# A minibinder against a Mesorhizobium DUF6894 protein

The target, a DUF6894 domain-containing protein from Mesorhizobium, or possibly one domain of it: MNRYFFDVYNSDGQVLDEDGQFFESRDRARAEALRVLHDVARDEMPDRDLVKITVKVRSDNGAQMFEASLILTTGWSASAFVAPK

The starting minibinder, 93 residues long: ERLFEALAALRALLLSRGYTVRMYERDGAIYVVVYGDRPSHLVRAQMRFEKLRRRLPPEYAARLRLVRAHSPEDLRARLEGFPDNADARPFDV

Computed backbone of the complex, before any changes:
């Protein structure tokens, strides 16, 4: 069991994990990071054209072990502004 | 009352996500205490807490603290007898 820390970044700022959580392996910590990323993205679904959320996993010694980002881009197509005849 | 409404909304949201939440006041500070078995959930709670703080006037935001604990006993150890200290009391929203 090793301790891992999950830091989360979005356009509004950052949340650093000061407590950490124990996992059997770094692969388990990676899976948790992806779950956190998904859950944060669900909570952060906005009206913006661009959303970026990043989760960084740190080990007990402070070294970054894993990083994942989710990026959403949206835009209207030109046809949305053409009135039918 | 704007502070109360915001804290009530935060409490309701955290409860809906499975957290046990208590709020206490001591010396002008309001402690939002989240009890839970899964430390990985704190990140989401902290993000919501920080979102709330950014929407408040600075004098109210400066009074708020987020604390994670496993139990009331753990909380007492972290804060030297809080919440059993005579100067600390539950904060109802």
């Amino acid at each position: 069991m090793n301790r891992y820390f999950f830091d989360v970044y979005n356009s509004d700022g950052q949340v650093l994990d000061e407590d950490g959580q124990f996992f059997e392996s770094r692969d388990r910590a990676r899976a948790e990071a992806l779950r956190v990323l998904h859950d944060v993205a669900r909570d952060e679904m906005p009206d913006r054209d661009l959303v970026k959320i990043t989760v960084k996993v740190r080990s007990d010694n402070g070294a970054q072990m894993f990083e994942a980002s989710l990026i959403l881009t949206t835009g209207w197509s030109a046809s949305a502004f053409v009135a039918p005849k | 009352e704007r502070l109360f409404e915001a804290l009530a909304a935060l409490r309701a949201l955290l409860l809906s996500r499975g957290y046990t939440v208590r709020m206490y006041e001591r010396d002008g500070a309001i402690y939002v205490v989240v009890y839970g078995d899964r430390p990985s959930h704190l990140v989401r709670a902290q993000m919501r807490f920080e979102k709330l703080r950014r929407r408040l006037p600075p004098e109210y935001a400066a009074r708020l603290r987020l604390v994670r604990a496993h139990s009331p006993e753990d909380l007492r150890a972290r804060l030297e007898g809080f919440p059993d200290n005579a100067d600390a009391r539950p904060f109802d929203v």

The site on the target spans a helix (E32, R35, V36, D39, V40, R42, D43), strand residues (F6, V8, Q21, F23) and loop residues between N10 and D19. All structures and effects on binding described here come from computer prediction, with no laboratory measurement behind them.

Each candidate carries substitutions in the binder and is compared with the baseline, the best design up to that point. The starting binder has no reliable placement on the target.

## Across the binder's surface

The first candidate is changed by R68Y, in strand 3, where the arginine has no established partner. What follows is a predicted impairment of binding. The complex remains ill-defined, so contacts offer no explanation.

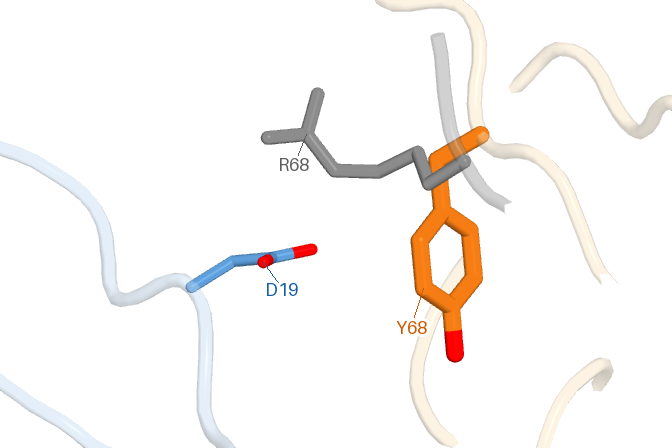
Binder substitution R68Y near target D19, with the old side chain gray, the new one orange and target residues blue. These views use one predicted model apiece and draw its polar contacts as dashes; a bond that most other predictions lack is treated as absent in the text.

The next combines A9E in helix 1 with H41E and M47E in helix 2, all at positions without known contacts. Predicted binding deteriorates, and the binder still finds no definite position. Added negative charge may suit this acidic site poorly, but no single glutamate can be blamed.

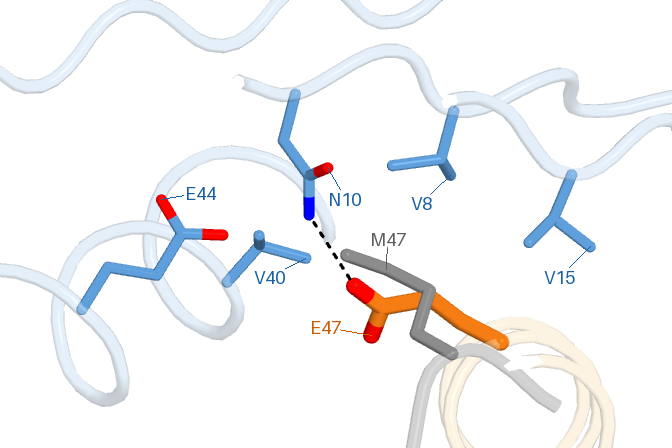
Binder substitution M47E with target V8, N10, V15, V40 and E44.

A6G removes a methyl group from helix 1, again with no partner assigned. The target is expected to find this an essentially unchanged partner. The glycine makes no consistent contact, which suggests that the position lies outside the interface.

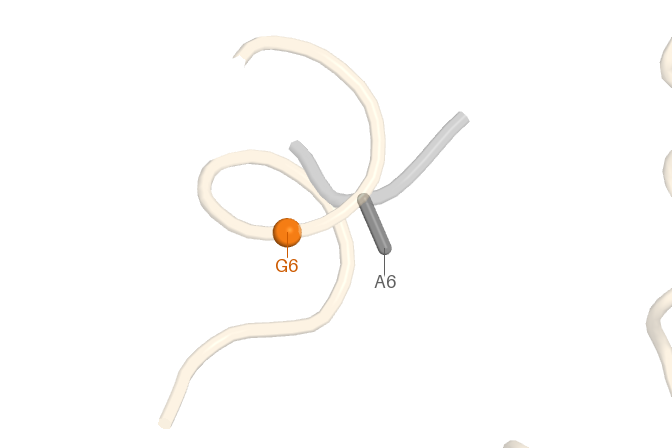
Binder substitution A6G, with no target residue near enough to draw.

D92H replaces a loop aspartate near the binder's C-terminus, also without known contacts. The modelled interface becomes neither appreciably stronger nor weaker. Placement stays uncertain, and the starting design remains the baseline.

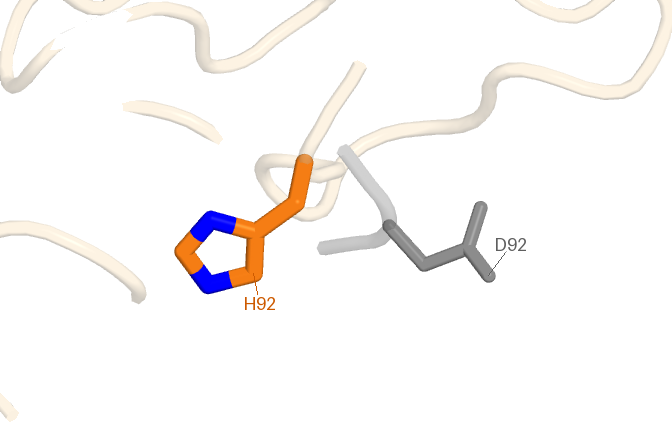
Binder substitution D92H, with the old binder laid onto the new pose and no target residue in range.

R44M, Q46L and M47V together alter three helix 2 residues that have no defined partners. In this variant, the binder's predicted hold is far stronger, and it becomes the baseline.

A definite interface appears: binder M44 lies against target D39 and V40, L46 against target V15, and V47 against target V8. Exchanging a charged and a polar side chain for nonpolar ones probably lets the helix cover the target's valines without burying groups that prefer water. The credit belongs to the three jointly.

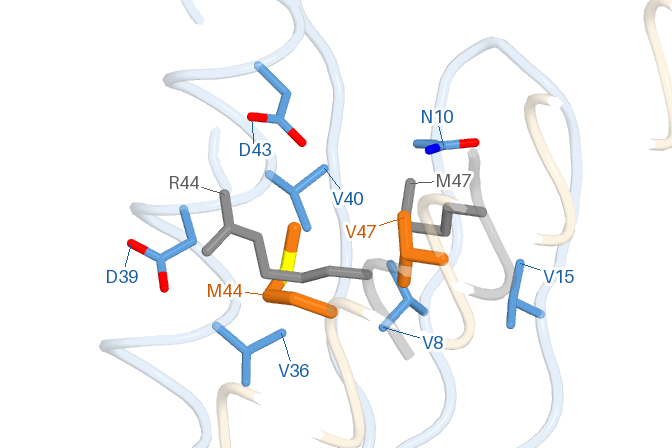
Binder substitutions R44M and M47V with target V8, V15, V36, D39 and V40.

## Strand 3 and the target's acidic loop

In the new baseline, binder R68 forms salt bridges with target D17 and D19 and rests against the latter. This candidate changes it by R68F. What follows is a large predicted impairment. The ring still touches D19, but both salt bridges are gone, suggesting that the arginine's charge matters more than its bulk.

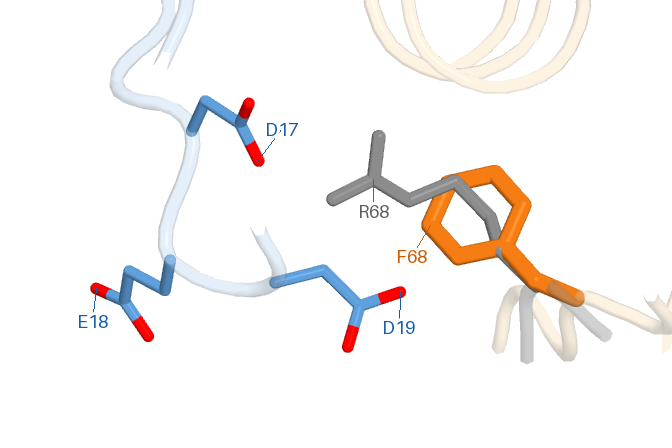
Binder substitution R68F with target D17, E18 and D19.

V47M, R68K and H70L come together. Besides the arginine's salt bridges, they affect binder V47, which touches target V8, and binder H70, which leans on target D19 and hydrogen-bonds to it. Binding probably deteriorates sharply, and the model can no longer place the binder reliably. Lysine keeps the positive charge, but with two other contacts disturbed, its adequacy remains unknown.

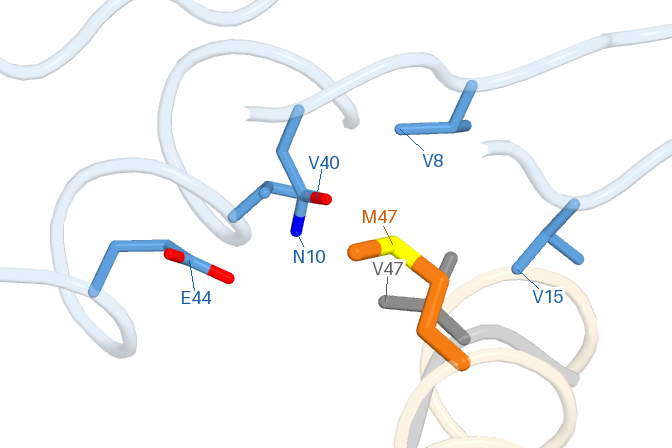
Binder substitution V47M with target V8, N10, V15, V40 and E44.

R68E reverses the charge that pairs with target D17 and D19. The target is predicted to find this a looser partner. The glutamate sits close to D19, where repulsion is likely. Elsewhere, binder R17 gains a salt bridge to target D43 and binder V47 reaches target V15, which may be why the loss is milder than with phenylalanine. Both results point to a need for the arginine's pairing.

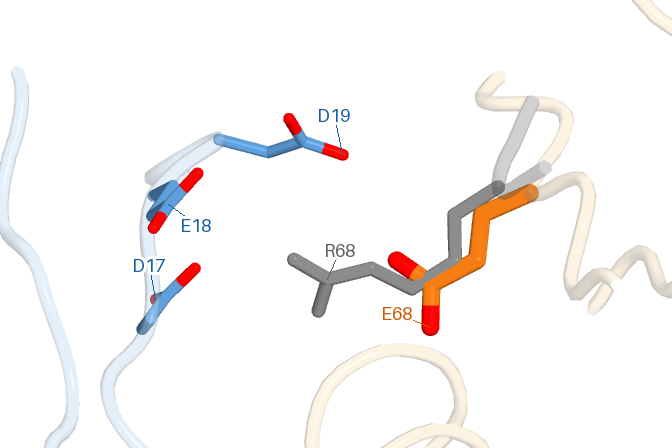
Binder substitution R68E with target D17, E18 and D19.

## Helices 1 and 2 along the site

K51Y replaces a helix 2 lysine that only grazes target D12. Under this substitution, the modelled interface becomes weaker. The tyrosine hydrogen-bonds to target N10 and lies against N10 and V15, and the two secondary contacts seen with R68E recur. However, binder R54 loses its hydrogen bond to the backbone of target D12. Accommodating the ring may cost more than its new contacts return.

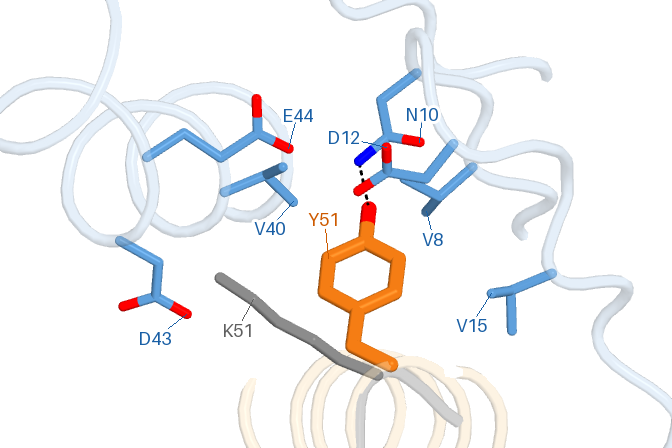
Binder substitution K51Y with target N10, D12 and V15.

R17A and V43R are paired next. Binder R17, in helix 1, lies near the like charge of target R42, while binder V43 nestles against target F6 and V36. In this variant, the predicted hold is weaker.

The alanine makes no lasting contact. The new arginine forms salt bridges with target E32 and D39 and touches V36, but it approaches the positive R35 and leaves F6. Binder P39 also loses target Q21 and F23. Salt bridges seem a poor exchange for nonpolar packing here, although neither substitution is tested alone.

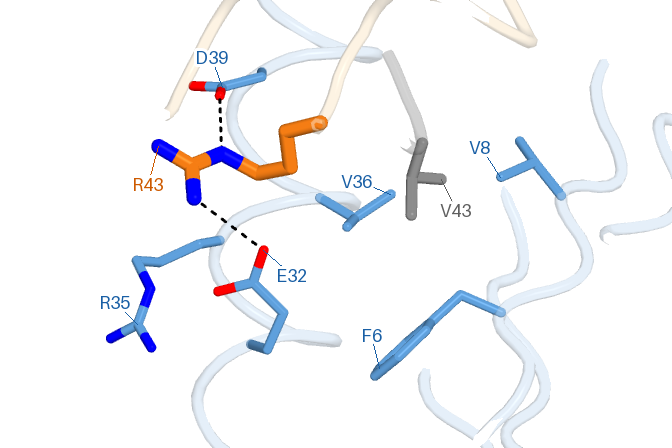
Binder substitution V43R with target F6, E32, R35, V36 and D39.

The binder is next changed by L42Q, R48N and K51Q. Its L42 rests on target Q21, its R48 pairs with target D43 while lying near R42, and its K51 brushes target D12. What follows is a severe predicted impairment.

Binder Q42 still meets target Q21, but N48 only skims target D43, and Q51 target N10 and E44. Binder S40 loses target E32, and P39 loses target Q21. Although binder R17 takes up a salt bridge with D43, the helix appears less well seated, perhaps from the combined loss of a leucine and two positive charges.

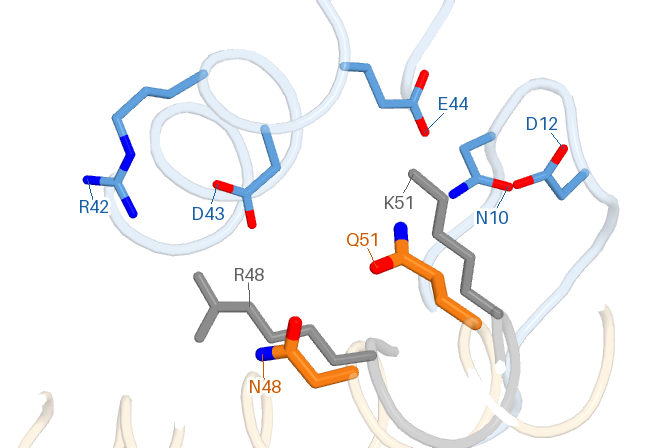
Binder substitutions R48N and K51Q with target N10, D12, R42, D43 and E44.

R17K alone alters the helix 1 arginine near target R42. For this variant, binding probably improves, and it becomes the baseline. The lysine has no persistent contact, and binder R48 is no longer close to R42 either. Binder P39 gains a backbone hydrogen bond to target Q21, which binder H70 now also touches. Less crowding of positive charges is plausible, but since lysine is itself positive, a small shift in seating may matter as much.

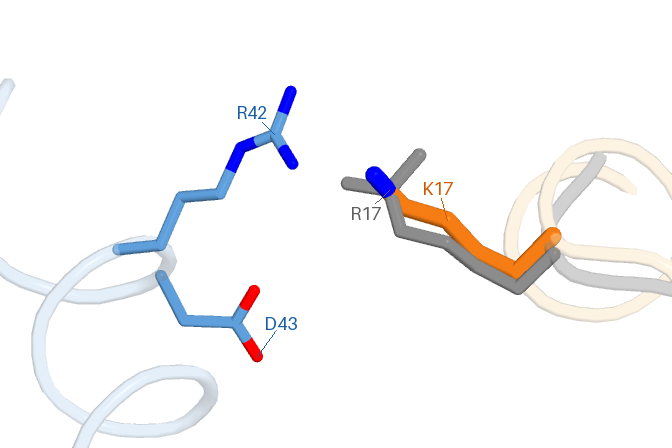
Binder substitution R17K with target R42 and D43.

P39M, L46E and V47I all fall in helix 2. Binder P39 contacts target Q21, F23 and E32, L46 covers target V15 and D17, and V47 meets target V8. The target is expected to find this a much looser partner, and no dependable pose remains. A glutamate facing a valine and an aspartate is a likely liability, though losing the proline or enlarging the valine could also contribute.

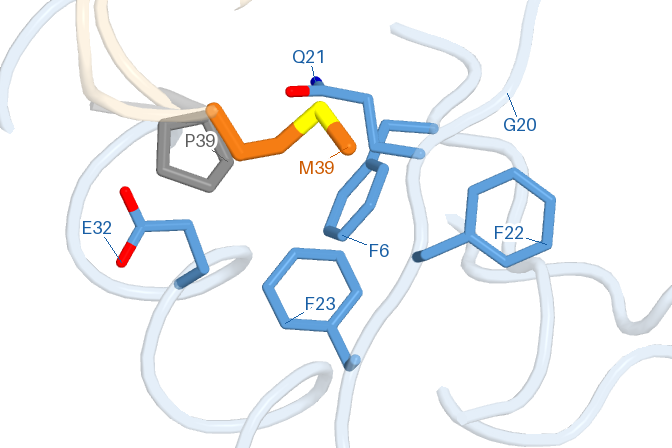
Binder substitution P39M with target Q21, F23 and E32, the variant laid onto the earlier design's pose.

## Helix 2 and the rim near the target's Q21

L46F puts a ring in place of the leucine spanning target V15 and D17. The predicted interface becomes weaker. Phenylalanine keeps V15 but loses D17, suggesting that shape matters here as well as nonpolar character.

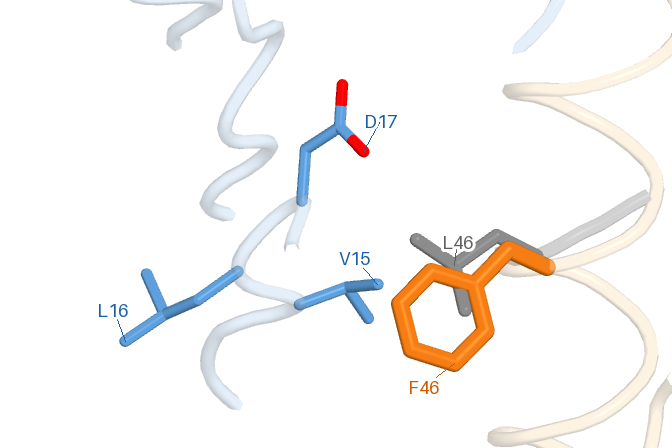
Binder substitution L46F with target V15, L16 and D17.

L52M and H70F affect a helix 2 leucine with no regular target contact and the loop histidine resting on target Q21. In this variant, the modelled hold is stronger, and both substitutions enter the baseline. The methionine stays clear of the target and the phenylalanine only brushes Q21. Binder R78, in helix 4, gains a hydrogen bond to Q21, while binder P39 loses its backbone bond there. These contacts do not clearly explain the gain or identify its source.

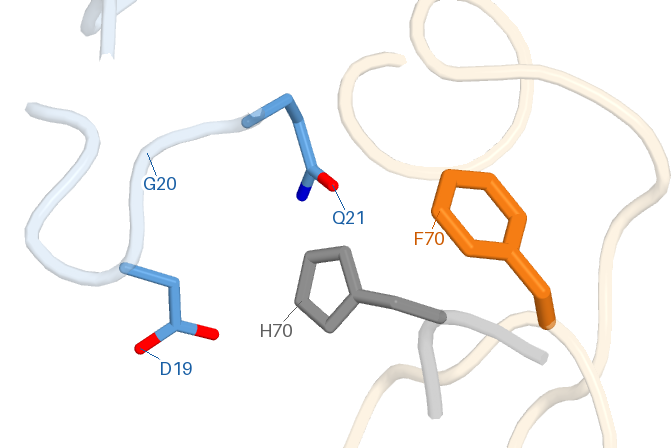
Binder substitution H70F with target D19, G20 and Q21.

The binder is then changed by K17R, S40N and M44Q. In this baseline its K17 lies near target R42, its S40 hydrogen-bonds to target E32 through both backbone and side chain, and its M44 covers target D39 and V40. What follows is a large predicted impairment.

The restored arginine remains near R42. Binder N40 keeps the backbone bond to E32 but turns its side-chain bond to target D39, and Q44 bonds to target D43 while leaving V40. Binder R38, P39 and R54 lose contacts with target R35, Q21 and D12, respectively. New hydrogen bonds apparently fail to replace the original fit, and undoing R17K probably adds to the cost.

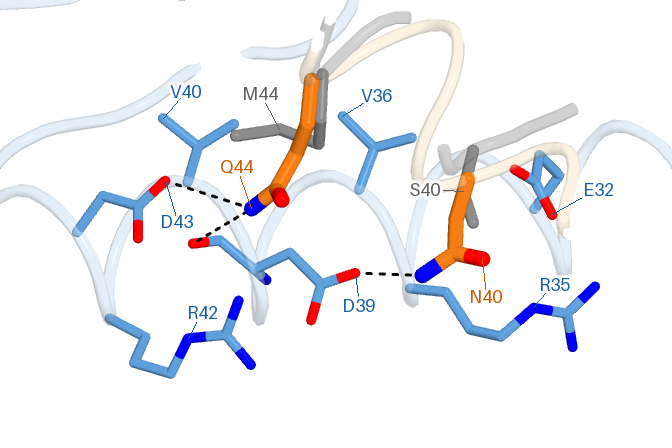
Binder substitutions S40N and M44Q with target E32, R35, D39, V40 and D43.

L46I and F70N replace the leucine on target V15 and D17 and the phenylalanine at the edge of target Q21. Predicted binding deteriorates. Both new residues retain those partners, and binder S40 gains contact with target R35, but binder R78 loses its hydrogen bond to Q21. That loss may contribute, though the pair cannot show which substitution is responsible.

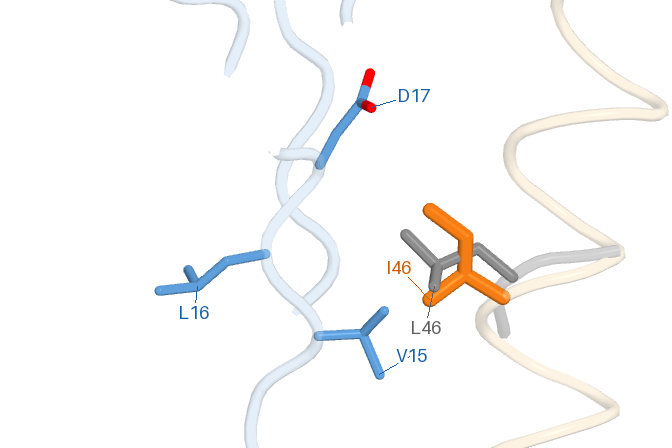
Binder substitution L46I, made alongside F70N, with target V15, L16 and D17.

L46I is also tried alone, at the same contact with target V15 and D17. The target is predicted to find this a looser partner. Isoleucine touches both residues, and binder K17 even gains a salt bridge to target D43, so the contacts do not account for the decline. Branching nearer the backbone may fit less well or suit the helix less than leucine does.

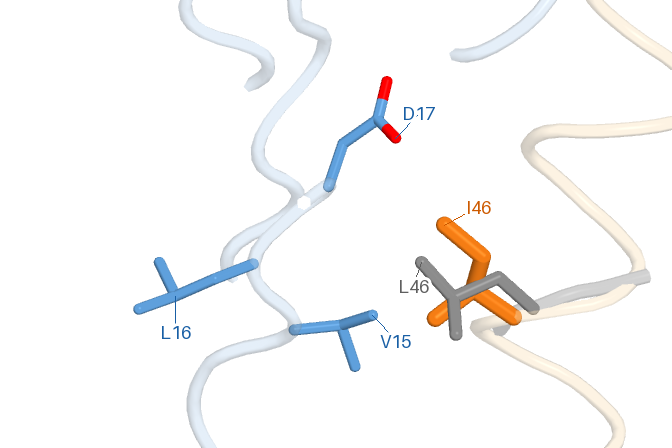
Binder substitution L46I alone, with target V15, L16 and D17.

## What the target wants

The best design is the baseline established by L52M and H70F, which also carries R17K, R44M, Q46L and M47V. It has a confidently modelled interface and is predicted to bind far better than the start.

Its sequence: ERLFEALAALRALLLSKGYTVRMYERDGAIYVVVYGDRPSHLVMALVRFEKMRRRLPPEYAARLRLVRAFSPEDLRARLEGFPDNADARPFDV

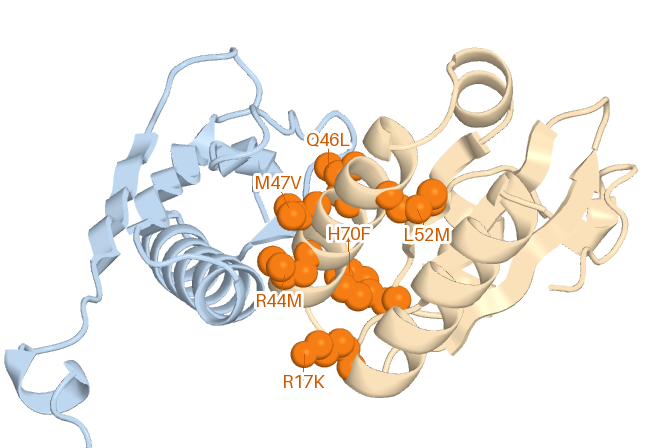
The final complex, with the target pale blue, the binder pale orange and side chains that differ from the start as orange spheres.

The predictions favor a nonpolar face on binder helix 2: V43 against target F6 and V36, M44 against target D39 and V40, L46 against target V15 and D17, and V47 against target V8. Leucine at 46 outperforms both phenylalanine and isoleucine, whereas evidence for the other three comes from combined substitutions. Binder P39 and L42 extend this face toward target Q21, with the proline also reaching F23.

Around that core, the predictions favor complementary polar groups, most clearly binder R68 opposite target D17 and D19. Binder R38 and S40 engage target E32, R48 pairs with target D43, R54 bonds to the backbone of target D12 and Q14, and R78 bonds to target Q21. Lysine is preferred to arginine at binder position 17, and M52 and F70 are supported only as a pair.

They disfavor an aromatic or acidic residue at binder position 68, tyrosine at 51, and combinations that put charged or polar side chains into the nonpolar face. In these models, an extra hydrogen bond or salt bridge is no assurance of gain, especially when existing contacts are lost along the way.